# Antibody Fv variants against ThiS

The target was thiamine biosynthesis protein ThiS: MSTIEINFNSQPTSVPAGTTLLEIIAGHIGKELTEAGQAVDGSKLGLAAAVNGAVVPRSGWAARELGEGHSVELVTAAQGG

The starting Fv, numbered sequentially along each chain, was: VH: QVQLQESGPGLVKPSETLSLTCTVSGFSISFAAMHWVRQAPGKGLEWLGVIFHRGITNYNTPFTSRLTISVDTSKNQFSLKLSSVTAADTAVYYCARLGTGDKDHWGQGTLVTVSS VL: EIVLTQSPDFQSVTPKEKVTITCRASQSISEDLHWYQQKPDQSPKLLIKHASELLSGIPSRFSGSGSGTDFTLTINSLEAEDAATYYCQQDIFFPWTFGQGTKLEIK

The predicted pose of the binder on its target:
């Protein structure tokens, strides 16, 4: 399995090639997420995510594959959308 | 019907690598958070680490240099390798899906003894 | 790293009595504190998630409370089958940590 390097919250981070935004977020918060980006444990997530400066809606996290050098920002947000 | 089953050698010599596999049935590990937890005889539970889907891992601090958790999604299995073992690594090792509540499941555990 | 300290380490109690077990976190973990029961030679079993949410199939004599750093597991009117070791566990920060355990024996 090859790896890529991304910038996650401004920190160089190595992840497997093909890693999606959903997977990065799940691994960071330590919670399983549904394909819709909701916590499987039922907790409410106040999170917003952007890739290369563009907000990715929660419904798009599972489909967003990350690439070499991508900049990923994850922040706690009340209503980001 | 969900089942998690640990397998691997029950006896490992000091300085060698402890290697275990967890075989999962009843759900796909592709989007699951899969954990290893151990318990030395007569002692408490010790979290070792987690692997998500494609190999995003987080390991407990004392184990970062010795522990590797990996996944084979085509076989619905994930594994533990712990290098350079000593008698202190003798424990029951559990694989588990954790952090979900209703979908949490534990394996039966497997005792691994580190002895000459 | 979050240290979870349980009290007491051991308690011997008579059936039908009320038991209170505490768990104190070294820093705030909000409500991300979970309680497990482990009987001899068995895997741990999740009783309560998020400090107070009782899992399906767990007897109503079990309850949990707390937030922040101080948490309590209460067992009302103990049954003989409740003889076990109880662990608290947090999952808000990596590494995940367990308390050292509280062993209950039924007289």
């Amino acid at each position: 399995m090859s790896t890529i390097e991304i910038n996650f919250n401004s920190q160089p981070t190595s992840v497997p090639a093909g890693t999606t935004l959903l997977e990065i977020i799940a691994g960071h918060i330590g919670k399983e997420l549904t394909e819709a980006g909701q916590a499987v444990d039922g907790s409410k997530l106040g999170l917003a995510a952007a890739v290369n400066g563009a907000v990715v809606p929660r419904s798009g996290w599972a489909a967003r594959e990350l690439g070499e050098g991508h900049s990923v920002e994850l922040v706690t947000a009340a209503q980001g959308g | 019907q969900v089942q998690l089953q640990e397998s691997g050698p029950g006896l490992v010599k000091p300085s060698e690598t402890l290697s275990l596999t967890c075989t999962v049935s009843g759900f796909s590990i592709s989007f699951a958070a899969m954990h290893w937890v151990r318990q030395a005889p007569g002692k408490g539970l010790e979290w070792l680490g987690v692997i998500f889907h494609r190999g995003i891992t987080n390991y407990n601090t004392p184990f970062t240099s010795r522990l590797t958790i990996s996944v084979d999604t085509s076989k619905n299995q994930f594994s533990l390798k712990l290098s350079s073992v000593t008698a202190a690594d003798t424990a029951v090792y559990y694989c588990a899906r954790l952090g979900t509540g209703d979908k949490d499941h534990w394996g039966q555990g497997t005792l691994v003894t580190v002895s000459s | 790293e979050i240290v979870l300290t349980q009290s007491p380490d051991f308690q011997s109690v008579t059936p039908k009595e009320k038991v209170t077990i505490t768990c104190r976190a070294s820093q705030s973990i909000s409500e991300d504190l979970h309680w497990y029961q482990q009987k001899p030679d068995q895997s741990p079993k999740l009783l309560i998630k998020h400090a107070s949410e009782l899992l399906s199939g767990i007897p109503s004599r079990f309850s949990g409370s707390g937030s922040g750093t101080d948490f309590t597991l209460t067992i009302n009117s103990l049954e003989a089958e409740d003889a076990a070791t109880y662990y608290c566990q947090q999952d808000i920060f990596f590494p995940w940590t367990f308390g050292q355990g509280t062993k209950l024996e039924i007289k």

All structures and binding outcomes here were predicted, with no measurements behind them.

## 1. VH Phe52 and Thr100

VH Phe52 to Asn with VH Thr100 to Gly gave a large predicted gain, and the variant became the template for further substitutions. In CDR-H2, Phe52 had rested against target Ala26, Gly27 and Gly30. Asn kept the Gly27 contact and hydrogen-bonded to the target Glu23 backbone, suggesting that a small amide suited this helix. In CDR-H3, Gly100 largely gave up threonine's contacts with target Glu32 and Val40. The pose also shifted, and neither substitution could be credited alone.

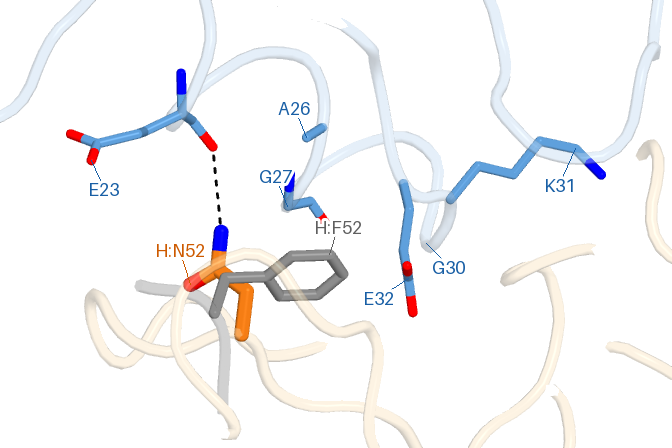
VH Phe52 (gray) to Asn (orange), with target residues including Glu23, Ala26 and Gly27 in blue. Only one of the repeated predictions is pictured each time, with dashes for its possible hydrogen bonds; the discussion ignores those that don't recur across predictions.

## 2. VH Asn52 and Ile56

Computed binding fell sharply with VH Asn52 to Asp and VH Ile56 to Gly. The complex could not be modelled reliably, so any explanation rested on the template. There, Ile56 covered target Val15, Ile24, Gly27 and His28, which glycine presumably could not do. Asp52 would also replace a hydrogen-bond donor with a negative charge near target Glu23.

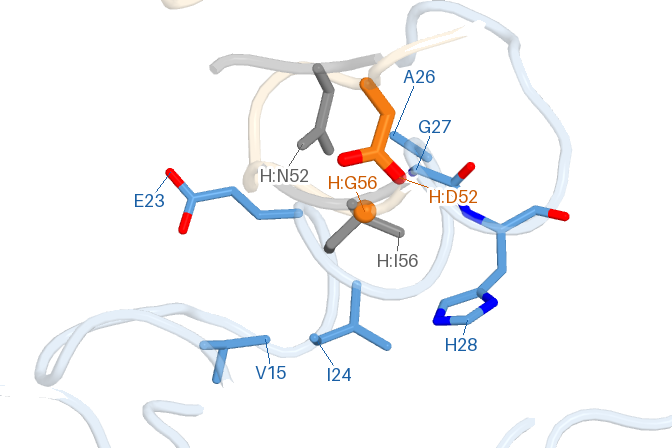
VH Asn52 to Asp and Ile56 to Gly, laid onto the template's pose beside target Val15, Glu23, Ile24 and Gly27.

## 3. VH Gly99 and VL Phe94

VH Gly99 to Phe with VL Phe94 to Pro ranked higher, and both were carried forward. Phe99 in CDR-H3 lay against target Asp41, which glycine had only grazed, while Pro94 in CDR-L3 kept the contact with target Ile29. The added packing may have helped, although VH Asn58 lost its hydrogen bond to the target Gly27 backbone.

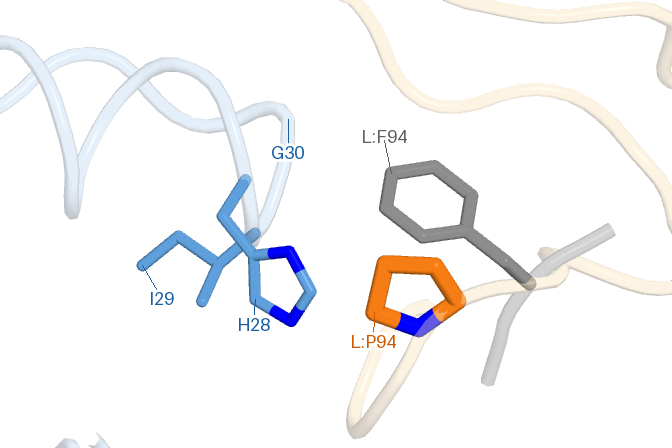
VL Phe94 to Pro beside target His28, Ile29 and Gly30.

## 4. VH Phe99 and VL Pro94

With VH Phe99 back to Gly and VL Pro94 to Asp, computed binding went up, giving a new template. Gly99 traded packing against target Asp41 for a main-chain hydrogen bond with target Glu32. Asp94 left target Ile29 and only brushed His28. Elsewhere, VH His35 met target Gly30 and VL His50 hydrogen-bonded to target Ser43. This design differed from that of step 1 only at VL 94, so Asp outranked Phe there, perhaps by letting neighboring loops settle differently.

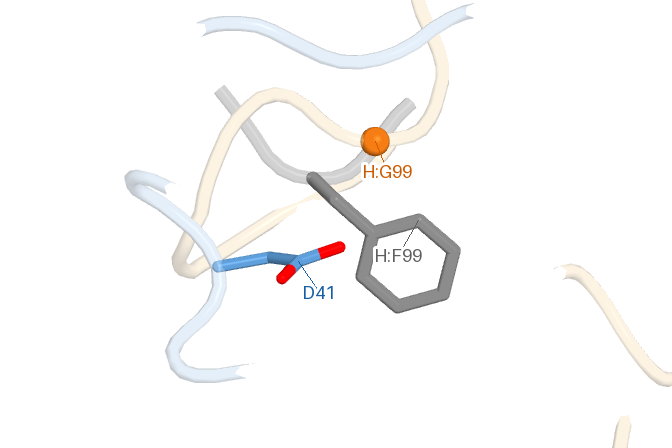
VH Phe99 to Gly beside target Asp41.

## 5. VH Arg54 and Gly99

VH Arg54 to Gly and VH Gly99 to Ala produced a large predicted loss. Arg54 in CDR-H2 had formed a salt bridge with target Glu23, hydrogen-bonded to the Gly18 backbone and leaned on Thr19. Glycine did none of this, and VH His53 lost its own bond to Glu23. Ala99 contacted target Asp41 but lacked the main-chain bond to Glu32. Dismantling the Glu23 network was a plausible cost, though it was not tested alone.

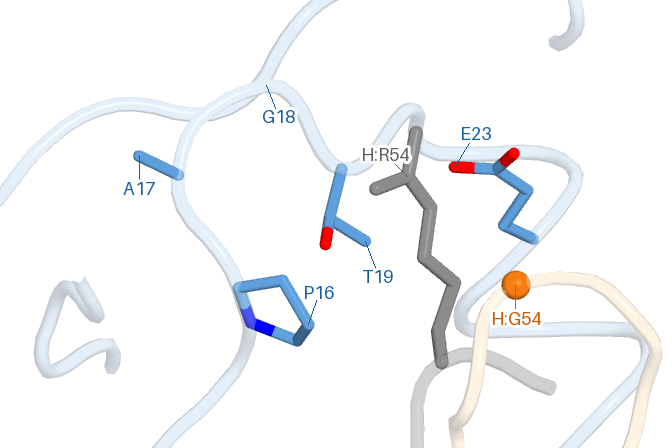
VH Arg54 to Gly beside target Gly18, Thr19 and Glu23.

## 6. VH Ala32 and Arg54

The pairing of VH Ala32 to Tyr and VH Arg54 to Lys ranked lower. Tyr32 in CDR-H1 made fuller contact with target Glu32. Lys54 kept the salt bridge to target Glu23 and reached Pro16, but lost Gly18 and Thr19. Charge alone may not have been enough, since arginine's branched tip can bridge more partners than lysine's amine.

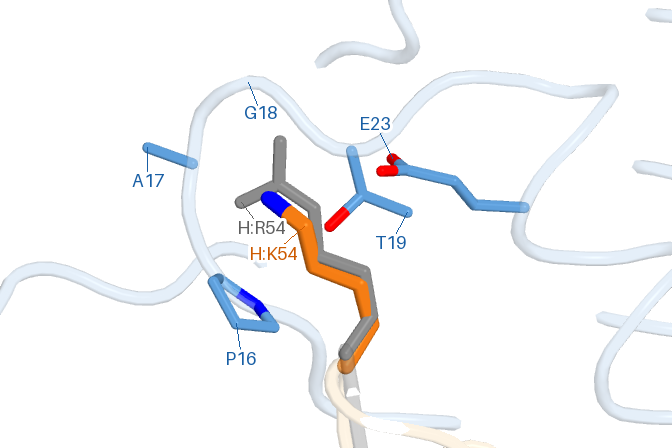
VH Arg54 to Lys beside target Pro16, Gly18, Thr19 and Glu23.

## 7. VH Gly99 and Gly100

VH Gly99 to Val together with VH Gly100 to Asp was expected to hurt badly. Val99 sat against target Asp41 without the main-chain bond to Glu32. Asp100, like the glycine before it, only skimmed target Glu32 and Val40. The pair may have restricted the shape of CDR-H3 while bringing negative charge toward an acidic patch.

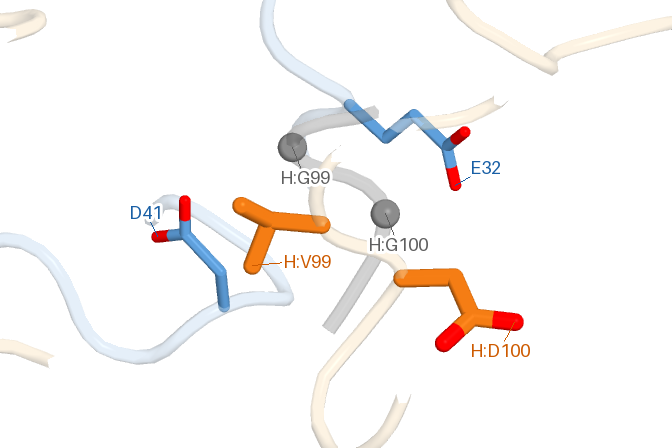
VH Gly99 to Val and Gly100 to Asp beside target Glu32 and Asp41.

## 8. VH Asn52 and VL Asp94

A large predicted loss followed VH Asn52 to Trp and VL Asp94 to His. Trp52 spread across target Glu23, Ala26, Gly27 and Glu32 but forfeited the hydrogen bond to the Glu23 backbone. His94, like Asp, hardly engaged target His28. As in step 1, a compact polar residue at VH 52 seemed preferable to an aromatic ring, although the VL substitution may have contributed.

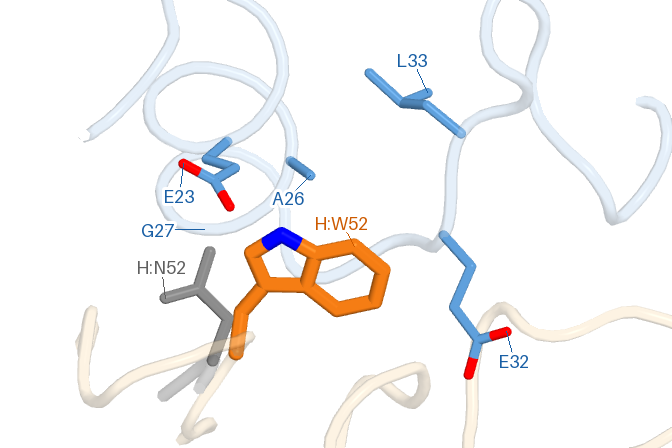
VH Asn52 to Trp beside target Glu23, Ala26, Gly27 and Glu32.

## 9. VH Phe31 and Ala32

VH Phe31 to Gly with VH Ala32 to Ile left computed binding about level, and the template was kept. Both Phe and Gly at position 31 made only glancing contact with target Glu32, so the ring appeared dispensable. Ile32 fitted against Glu32 more closely than alanine had, with no evident benefit.

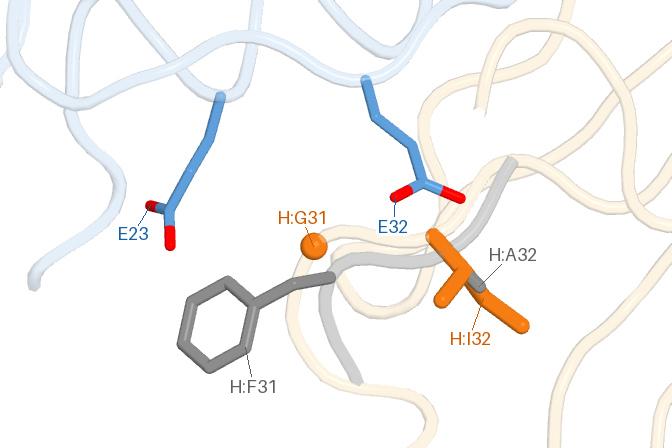
VH Phe31 to Gly and Ala32 to Ile near target Glu23 and Glu32.

## 10. VH Gly99 and VL Asp94

Combining VH Gly99 to Asp with VL Asp94 to Ser sent computed binding far down. Asp99 lost the main-chain bond and lay loosely by target Glu32 and Asp41, where like charges probably repelled it. Ser94 gave up a faint contact with target His28, and VH Ala33 came away from target Lys31. A new hydrogen bond from VL Asp32 to target Ser43 did not compensate.

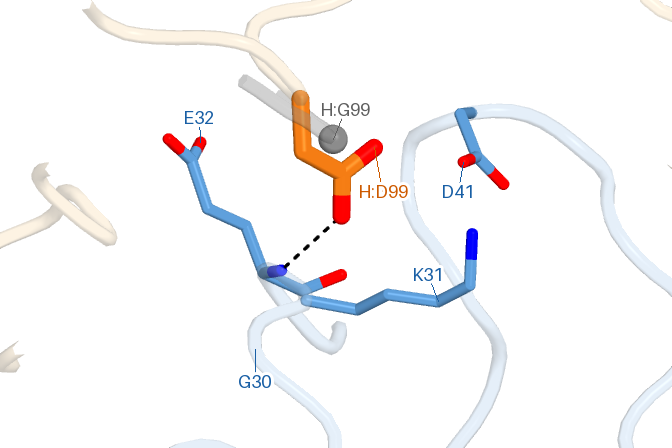
VH Gly99 to Asp near target Lys31, Glu32 and Asp41.

## 11. VH Ala33 and VL Ser28

The ranking scarcely moved with VH Ala33 to Asn and VL Ser28 to Val, and neither was retained. Ala33 had touched target Lys31 and bonded through its own backbone to target Glu32. Asn instead bonded to the Lys31 backbone and contacted Gly30 as well, possibly an even trade. In CDR-L1, Val28 lost only a marginal contact with target Ala78.

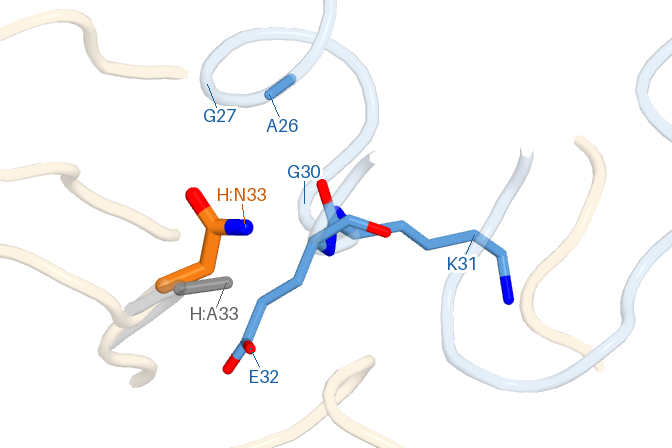
VH Ala33 to Asn beside target Gly30, Lys31 and Glu32.

## 12. VH Val50 and Gly100

VH Val50 to Glu plus VH Gly100 to His ranked far lower. No dependable binding arrangement emerged, so the new contacts were unknown. Val50 had rested on target Gly30, where a carboxylate might have been buried without a partner. His100 might also have crowded CDR-H3 near target Glu32 and Val40.

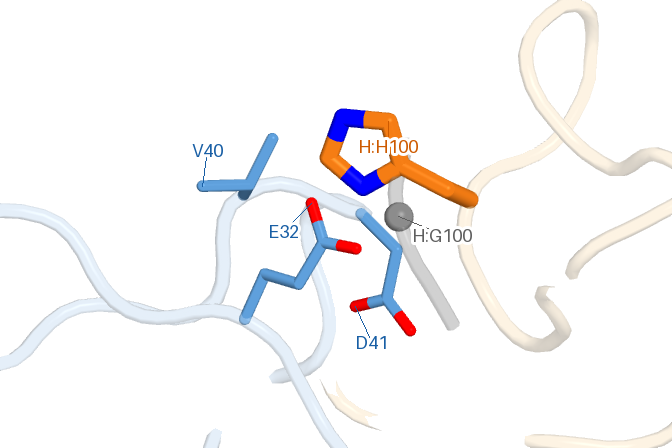
VH Gly100 to His, laid onto the template's pose near target Glu32, Val40 and Asp41.

## 13. VH Arg54 and VL Asp91

For VH Arg54 to Phe with VL Asp91 to Tyr, the predicted loss was large. Phe54 still touched target Glu23 but made neither the salt bridge nor the bond to Gly18, and VH His53 also lost hold of Glu23. In CDR-L3, Tyr91 replaced a salt bridge to target Lys31 with packing against Lys31 and Ser43. Losing these charge pairs probably outweighed any relief from removing Asp91's charge near target Asp41.

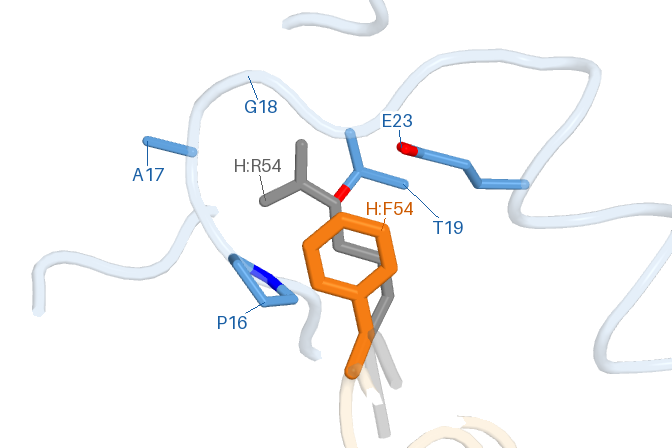
VH Arg54 to Phe beside target Gly18, Thr19 and Glu23.

## 14. VH Ala32 and VL Asp32

VH Ala32 to Val alongside VL Asp32 to Pro was expected to hurt. Val added contact with target Glu32, while Pro, like Asp, stayed at the fringe of target Ser43. The contacts did not explain the loss, though proline may have strained CDR-L1.

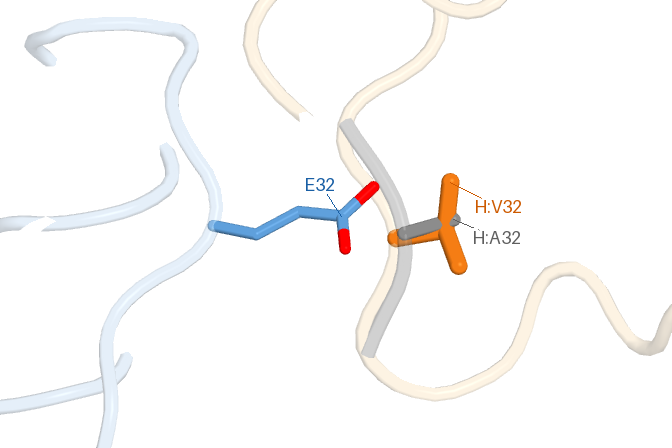
VH Ala32 to Val beside target Glu32.

## 15. VH Gly101 and VL Ser30

Computed binding was essentially unchanged by VH Gly101 to Glu and VL Ser30 to Thr, so the template stood. Glu101 gained packing against target Val40, while Thr30 lost serine's contact with target Gly80. The main-chain bond from VH Gly99 to target Glu32 also disappeared, suggesting that it was not essential.

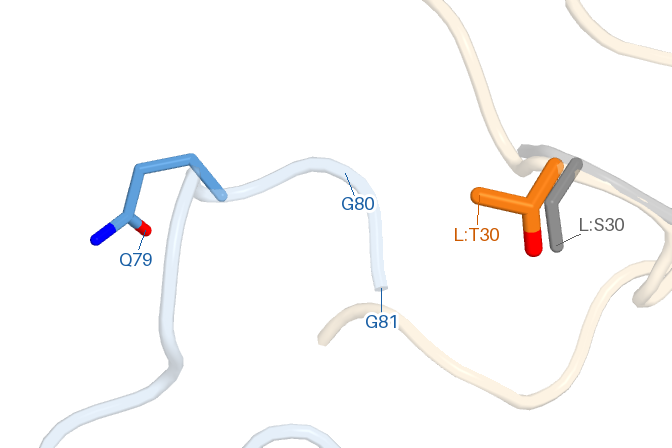
VL Ser30 to Thr near target Gln79, Gly80 and Gly81.

## The top-ranked design and what the predictions favored

The step 4 template was best overall and ranked far above the start. It carried VH Phe52 to Asn, VH Thr100 to Gly and VL Phe94 to Asp, and its interface was modelled with confidence.

Its sequence was: VH: QVQLQESGPGLVKPSETLSLTCTVSGFSISFAAMHWVRQAPGKGLEWLGVINHRGITNYNTPFTSRLTISVDTSKNQFSLKLSSVTAADTAVYYCARLGGGDKDHWGQGTLVTVSS VL: EIVLTQSPDFQSVTPKEKVTITCRASQSISEDLHWYQQKPDQSPKLLIKHASELLSGIPSRFSGSGSGTDFTLTINSLEAEDAATYYCQQDIFDPWTFGQGTKLEIK

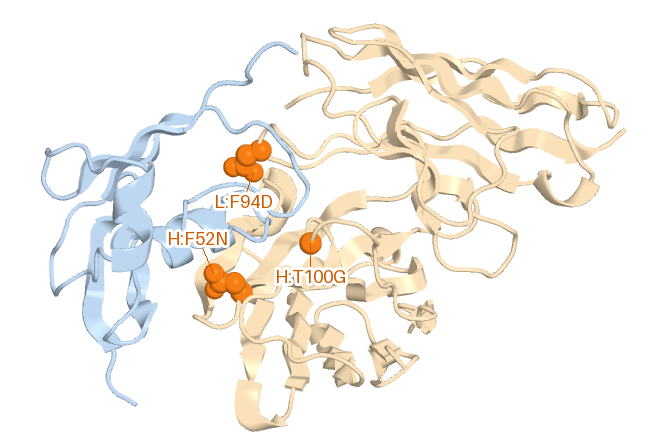
The final complex, with ThiS pale blue, the Fv pale orange and the side chains that differ from the start as orange spheres.

Because substitutions came in pairs, most preferences for single positions remained inferences. Along the target helix and its flanking loops, the predictions favored a CDR-H2 with a small hydrogen-bond donor at VH 52, His53 and Arg54 engaging target Glu23, and aliphatic side chains at VH 50 and 56. Complementary charges also met the following target loop, with VH Arg97 at Glu32 and VL Asp91 at Lys31. Asp was preferred at VL 94 despite little direct contact.

In CDR-H3, the predictions favored glycine at VH 99 and 100, although Phe99 appeared in one gain, so size alone did not explain the preference. The paired changes involving VH 31, 33 and 101 and VL 28 and 30 were tolerated. The predictions argued against replacing VH Arg54, placing acids at VH 50, 52, 99 or 100, and trading polar bonds for aromatic bulk at VH 52, VH 54 or VL 91.